# Side-chain replacements in a minibinder against a DUF6985 protein

The target is a DUF6985 domain-containing protein from Corynebacterium.

Target sequence: MTIEIPGHGQFSDSDDEWTATLSVDVVGDDVEFTVIHDDEDVDIDEVATCLSNYRSLPESALKAATSQVFAYYREATEEFSAEEREDYGIPEITEPADVWNFVTLGASATVELDDETDEWFIITENECDWEPEHGLQIVLRNGEAVTRVSEYDGFIRD

Starting binder sequence: NDPEDLKELKKAYRRAYFLVAYKIRVIEAYPNPSERARRIRERQKREILELLRELLELAERAEGRKDEALQKLREKVKKWIGEVLERVEEAMQ

Structure prediction before any mutation:
């Protein structure tokens, strides 16, 4: 069973989710999207807009979150000794902008409506060299603006 | 209009679903034989079990409620928990 999302083609349709593999400019050609609809009437045009924004996201929109990603790096690593940092291969990052050299953007994204704000969000799971077990979550409101950076914890907000 | 406990269970299940899948992939990325890999796998297993415990508590709070959607979701969640326990056992080998 499939559903058409305007501008994005056919998605596999289930009771809870629409899924497809699509390209994202800043990530690559094979990003797996999971759109959460929970068997409810959702505004497909809003979903399509959110997808379009993220798929065409400029690198500058991610770099606007540099301070948040660097803060996560600092928080995740500040308690390690110099010996532990070397032993675990934790990168030494002193310039905030350099943090992106140690991030690998993931090929998986969840699209979810926040029932408190009625806004769609993209939740991305990514890799970072300083936290290989818990990763890097970047959340984007409407697929266009980073609003939260954390370990991968599945939360849209704090 | 969904009852609050149905909304809560839906959110908790969705979060656990994706997070558990991620943690299983981490376990699979660190195969035995190193002591560091063993510690990583055991930590991820512990975190999965805590997620499942919290989710099961929410599902069990709904026992006896008359809402059919809630009972359907509760049953789906409990089945999924059993499947995850089997999957984790396989991944830890």
């Amino acid at each position: 069973m499939t559903i058409e999302i305007p501008g994005h083609g056919q998605f596999s349709d289930s009771d809870d989710e629409w899924t497809a593999t699509l390209s994202v400019d800043v990530v690559g050609d094979d990003v797996e999207f999971t759109v959460i609809h929970d068997d409810e009437d959702v505004d497909i045009d809003e979903v399509a807009t959110c997808l379009s924004n993220y798929r065409s996201l400029p690198e500058s929109a991610l770099k606007a979150a540099t301070s948040q990603v660097f803060a996560y790096y600092r928080e995740a690593t500040e308690e390690f000794s110099a010996e532990e940092r070397e032993d675990y291969g934790i990168p030494e990052i002193t310039e905030p902008a350099d943090v992106w050299n140690f991030v690998t953007l993931g090929a998986s994204a969840t699209v979810e409506l926040d029932d408190e704000t009625d806004e769609w969000f993209i939740i991305t799971e990514n890799e970072c060299d300083w936290e290989p077990e818990h990763g890097l979550q970047i959340v984007l409101r409407n697929g266009e603006a980073v609003t939260r950076v954390s370990e991968y914890d599945g939360f849209i907000r704090d | 209009n969904d009852p609050e406990d149905l909304k809560e269970l839906k959110k908790a299940y969705r979060r656990a679903y994706f997070l558990v899948a991620y943690k299983i992939r981490v376990i699979e990325a660190y195969p035995n034989p190193s002591e560091r890999a063993r510690r990583i796998r055991e930590r991820q297993k512990r975190e999965i079990l805590e997620l499942l415990r919290e989710l099961l508590e929410l599902a069990e709070r709904a026992e006896g409620r008359k809402d059919e959607a809630l009972q359907k979701l509760r049953e789906k969640v409990k089945k999924w928990i059993g499947e995850v326990l089997e999957r984790v056992e396989e991944a830890m080998q």

All structures and binding outcomes described here came from computer models, and none was measured.

## Trial 1: Lys23Tyr

Lys23Tyr, in the binder's first helix, was computed to be strongly unfavorable. Lysine had only grazed the target's His134, and the variant could not be placed on the target with confidence. A rigid ring may not fit where a flexible chain did.

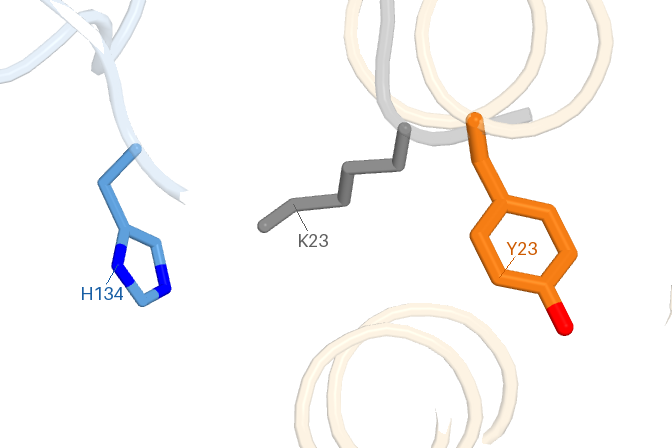
Lys23Tyr overlaid on the parent's pose near His134, with the old side chain gray, the new one orange and target residues blue. These views use one predicted model apiece and draw its polar contacts as dashes; some don't hold up in repeat predictions, and the text doesn't count them.

## Trial 2: Arg15Thr and Tyr22Met

With Arg15Thr and Tyr22Met in helix 1, computed binding fell sharply. Arginine had hydrogen-bonded to the backbone of target Asp153 and rested against Gly154 and Phe155. Tyrosine had packed against target His134 and Tyr152 and bonded to the Gly135 backbone. No reliable pose emerged, and either replacement could have been responsible.

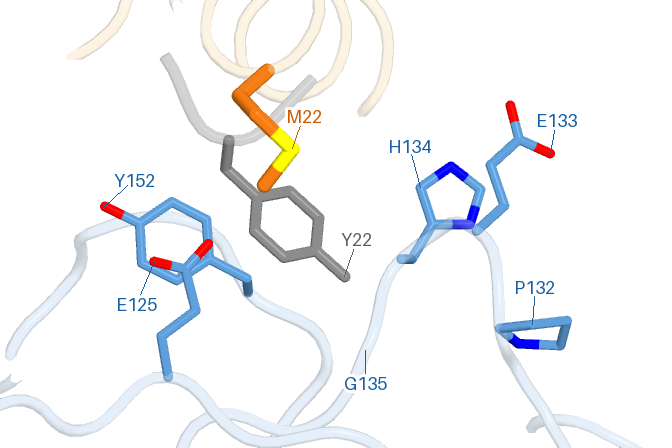
Tyr22Met with target Glu125, Pro132 to Gly135, and Tyr152.

## Trial 3: Tyr17Arg

Tyr17Arg, also in helix 1, was predicted to boost binding. Tyrosine had made no lasting target contact, whereas arginine formed a salt bridge with Glu17 on a target strand. The new charge pair apparently outweighed the loss of packing between binder Phe18 and target Thr34. This variant became the parent sequence.

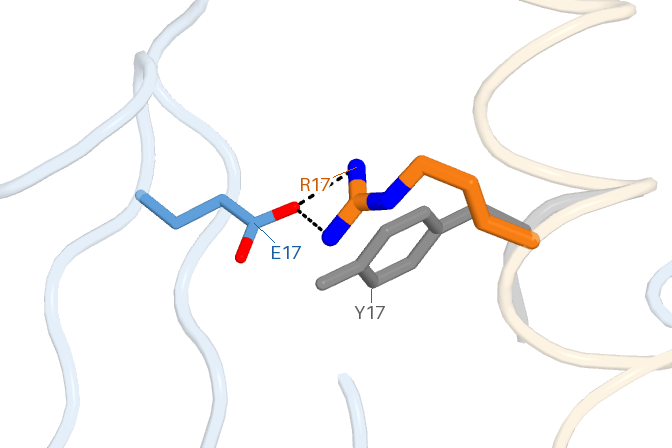
Tyr17Arg beside target Glu17.

## Trial 4: Ile40Val

Ile40Val, in helix 2, left computed binding about level. Both side chains lay against the target's Glu133, suggesting that isoleucine's extra carbon was dispensable. Contacts gained elsewhere, including a salt bridge from binder Lys7 to target Asp115, brought no net advantage, and the parent sequence stayed.

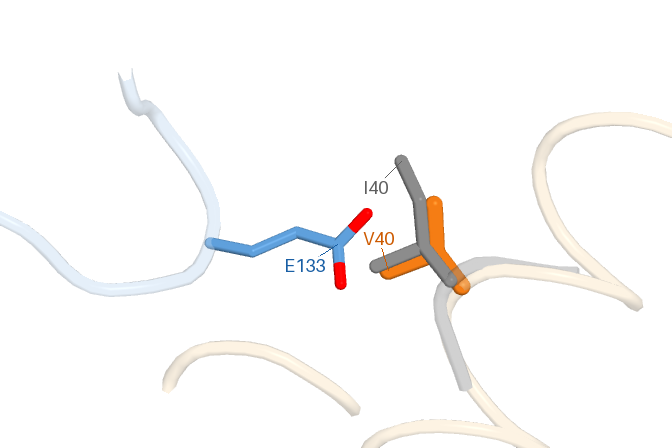
Ile40Val beside target Glu133.

## Trial 5: Leu19Met and Glu47Leu

Together, Leu19Met in helix 1 and Glu47Leu in helix 2 ranked worse and were dropped. Methionine kept leucine's packing against target Tyr152 and Asp153. At position 47, glutamate had touched and hydrogen-bonded to target His134, which leucine merely brushed. Losing that polar contact was a plausible cost, though neither replacement was tested alone.

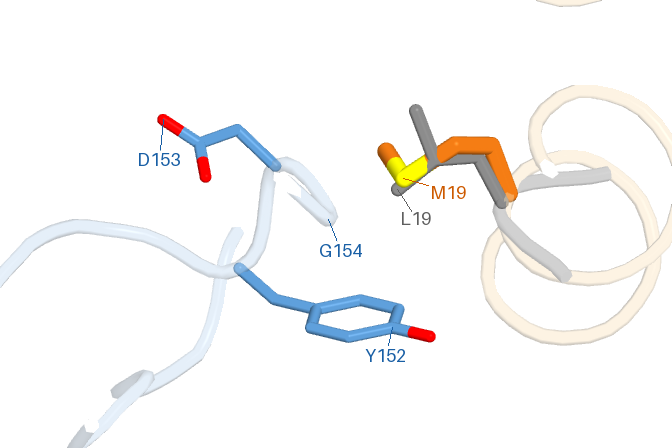
Leu19Met with target Tyr152, Asp153 and Gly154.

## Trial 6: Phe18Asn

The helix 1 replacement Phe18Asn was computed to be roughly neutral and was not kept. The ring had leaned on target Ile36, while asparagine only skimmed Tyr152. Binder Arg14 lost its salt bridge to target Glu112, but binder Lys7 gained bridges to Glu40 and Asp115, perhaps compensating.

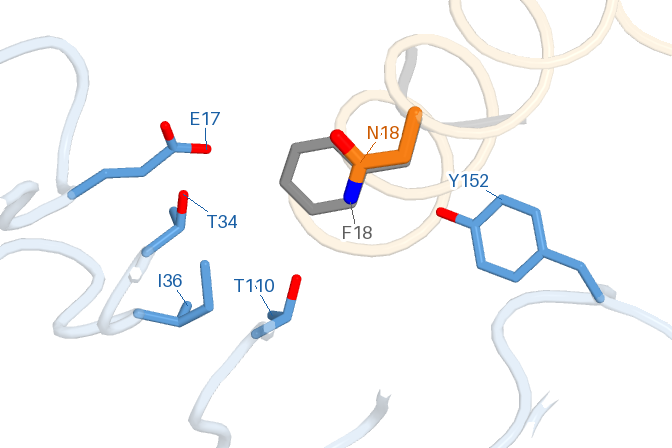
Phe18Asn with target Glu17, Thr34, Ile36, Thr110 and Tyr152.

## Trial 7: Arg15Lys and Ile40Leu

Computed binding went down with Arg15Lys and Ile40Leu, so the parent sequence stood. Lysine preserved the positive charge and the contact with target Phe155, but lacked arginine's hydrogen bond to the Asp153 backbone. Leucine, like isoleucine, met target Glu133. The missing bond may have mattered, although binder Arg14 also lost its bridge to target Glu112.

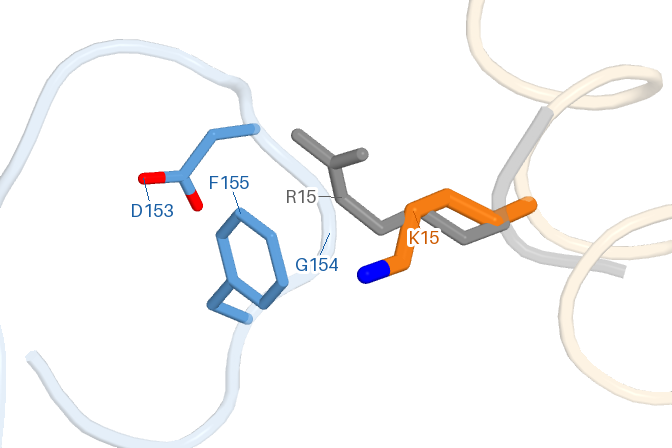
Arg15Lys with target Asp153, Gly154 and Phe155.

## Trial 8: Leu19Phe

Leu19Phe was expected to reduce affinity greatly and was discarded. Phenylalanine touched the same target residues as leucine, Tyr152 and Asp153. Elsewhere, binder Arg14 switched from target Glu112 to Glu17, and binder Glu47 stopped packing against target His134. The larger ring may have nudged the binder out of position.

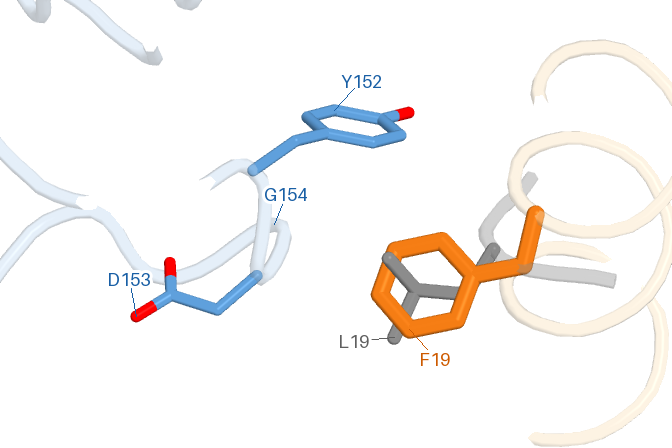
Leu19Phe with target Tyr152, Asp153 and Gly154.

## Trial 9: Lys7Glu and Arg15Ile

The helix 1 pair Lys7Glu and Arg15Ile ranked far worse, with no dependable pose. Lys7 had just reached the target's Glu40 and Asp115, which would tend to repel a glutamate. Isoleucine's side chain could not supply arginine's hydrogen bond to the target's Asp153 backbone. Either or both may have contributed.

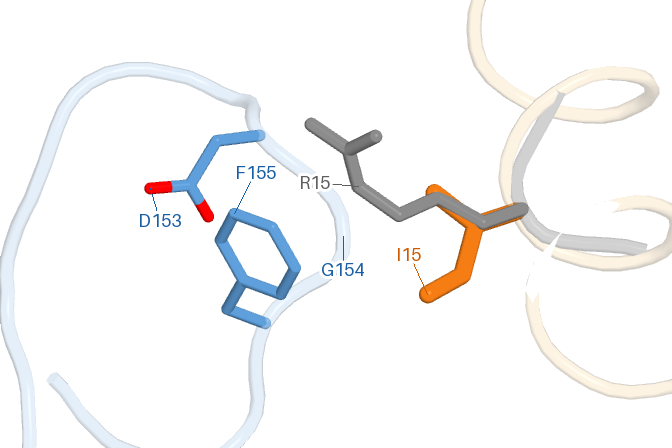
Arg15Ile overlaid on the parent's pose near target Asp153, Gly154 and Phe155.

## Trial 10: Leu19Val

Leu19Val made little difference to predicted binding and was not carried forward. The shorter valine still met target Asp153 but lost leucine's contact with Tyr152. Neighbors may have made up for this, since binder Arg15 gained packing against target Gly154, and binder Phe18 against Thr34 and Thr110.

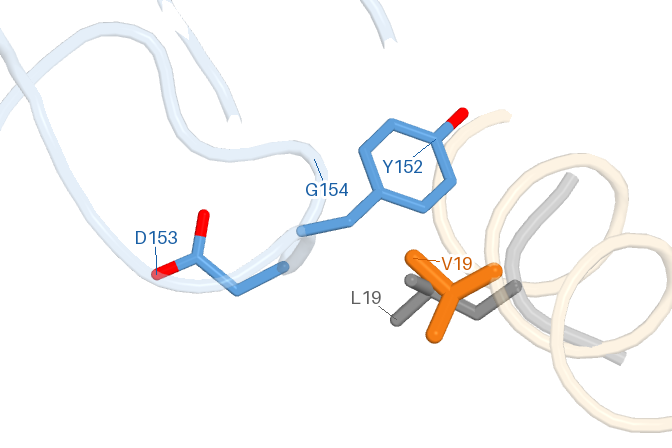
Leu19Val with target Tyr152, Asp153 and Gly154.

## Trial 11: Leu19Lys

Leu19Lys was predicted to diminish binding severely, leaving the parent sequence in place. Lysine touched target Asp153 without forming a salt bridge and lost Tyr152. Valine had given up that same contact harmlessly, so the likelier problem was a long, charged side chain at a site suited to compact nonpolar ones.

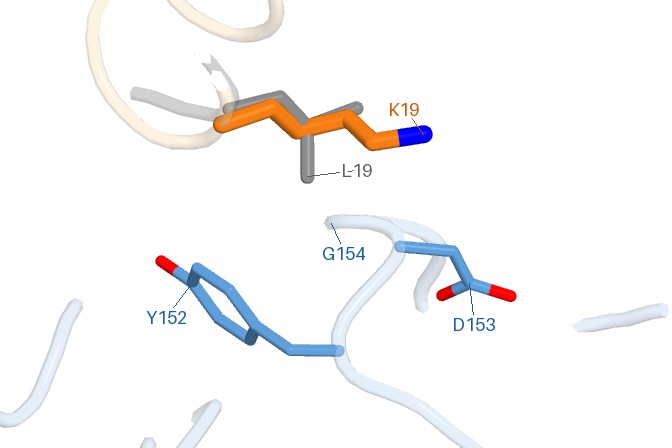
Leu19Lys with target Tyr152, Asp153 and Gly154.

## Trial 12: Gln44Asn

Shortening a helix 2 side chain with Gln44Asn sent computed binding steeply down, and the variant was set aside. Both amides hydrogen-bonded to target Glu133. Binder Glu47 lost its packing against target His134 and binder Phe18 gained some against Tyr152, but these shifts did not explain so large a drop.

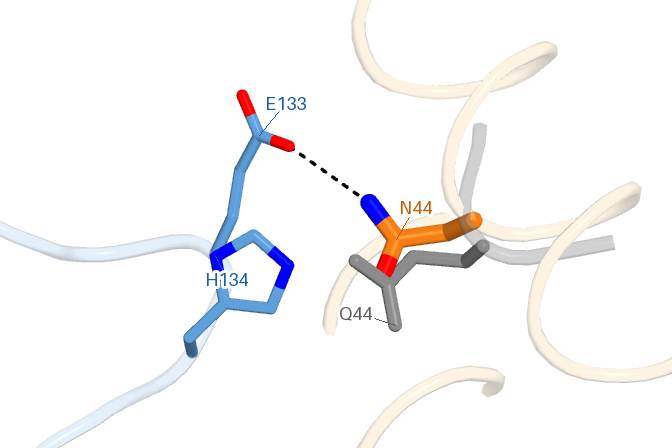
Gln44Asn with target Glu133 and His134.

## Trial 13: Ile40Leu and Glu47His

Ile40Leu combined with Glu47His ranked about the same as the parent sequence, which was retained. Leucine packed against target Pro132 instead of Glu133. Histidine kept glutamate's packing against target His134 but hydrogen-bonded to Glu133 instead, while binder Gln44 lost its own bond there. This target loop seemed to accept a different arrangement of polar partners.

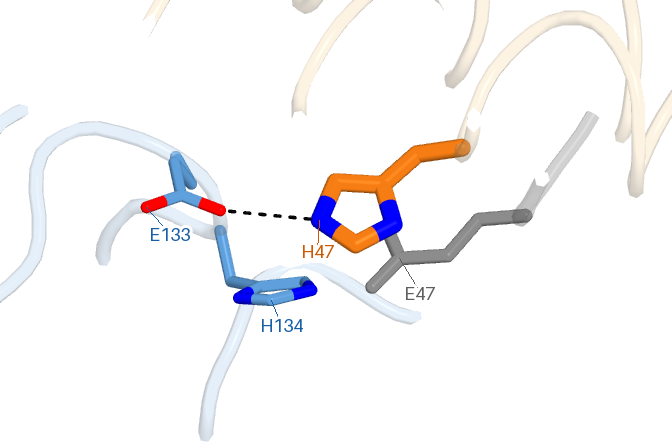
Glu47His with target Glu133 and His134.

## Trial 14: Glu8Ala and Tyr22Ser

Glu8Ala and Tyr22Ser, both in helix 1, were together expected to enhance affinity, giving a new parent sequence. Neither residue at position 8 held a target contact. Serine gave up tyrosine's contacts with target His134 and the Gly135 backbone, kept Tyr152, and hydrogen-bonded to Glu125, against which tyrosine had only packed. Binder Lys7 also gained a bridge to target Asp115.

The new hydrogen bond may have helped, as may removing a negative charge from a binder facing an acidic target. Their shares could not be separated.

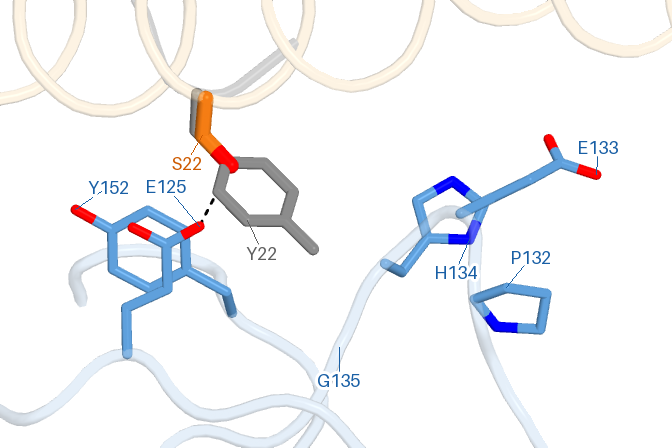
Tyr22Ser with target Glu125, Pro132 to Gly135, and Tyr152.

## Trial 15: Arg17His and Leu19Lys

Pairing Arg17His with Leu19Lys was computed to be highly unfavorable, and the variant, lacking a credible pose, was dropped. Histidine, shorter and mostly uncharged, was a poor candidate to maintain arginine's bridge to target Glu17. Lysine displaced the leucine that lay against target Tyr152 and Asp153. That replacement had already ranked far worse alone, so histidine's effect remained unknown.

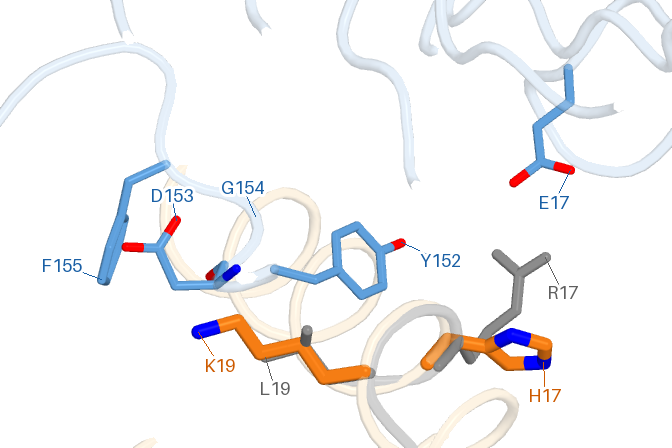
Arg17His and Leu19Lys overlaid on the parent's pose near target Glu17 and Tyr152 to Phe155.

## Trial 16: Lys45Arg

With Lys45Arg in helix 2, computed binding was essentially unchanged. Neither side chain engaged the target consistently, and the charge was conserved. The parent sequence was kept.

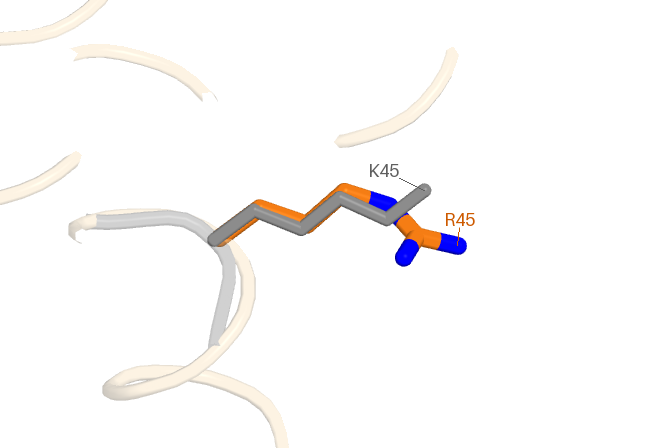
Lys45Arg, with no target residue close enough to be drawn.

## The resulting design

The best design came from trial 14 and carried Glu8Ala, Tyr17Arg and Tyr22Ser. It ranked better than the starting binder, and its interface was predicted with confidence.

Final binder sequence: NDPEDLKALKKAYRRARFLVASKIRVIEAYPNPSERARRIRERQKREILELLRELLELAERAEGRKDEALQKLREKVKKWIGEVLERVEEAMQ

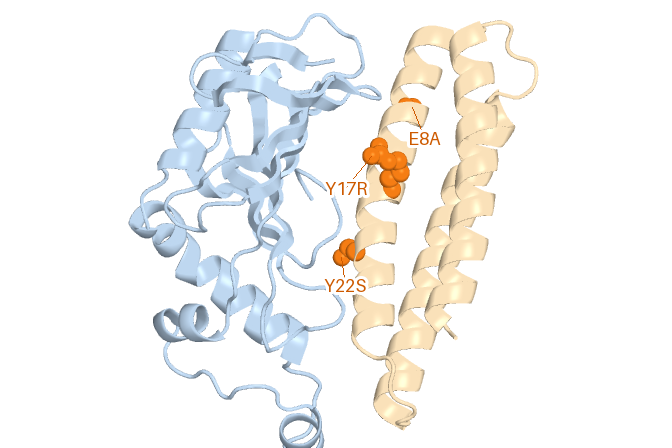
The whole final complex, with the target pale blue, the binder pale orange and side chains that differ from the start as orange spheres.

## What this target wants

The predictions favored positive side chains facing the target's acidic residues. Arg17, paired with target Glu17, was the one improvement traced to a single replacement. Binder Lys7, Lys10, Arg14, Arg25 and Lys76 formed further bridges, to target Asp115, Asp16, Asp38 and Glu112, Glu125, and Asp15, respectively.

Along helix 1, the models preferred Arg15 for the target's Asp153 backbone, though its substitutes were only tried in pairs. Position 19 suited a compact aliphatic residue, leucine or valine, and a small polar Ser22 fared well alongside Ala8. In helix 2, Arg43, Gln44 and a hydrogen-bonding residue at 47 engaged the target's Glu133–His134 loop. Positions 18, 40 and 45 showed some tolerance.

The predictions argued against tyrosine at 23, phenylalanine or lysine at 19, and asparagine at 44. Position 19 also showed the limit of charge matching: even beside a target aspartate, a nonpolar side chain ranked far better than a positive one.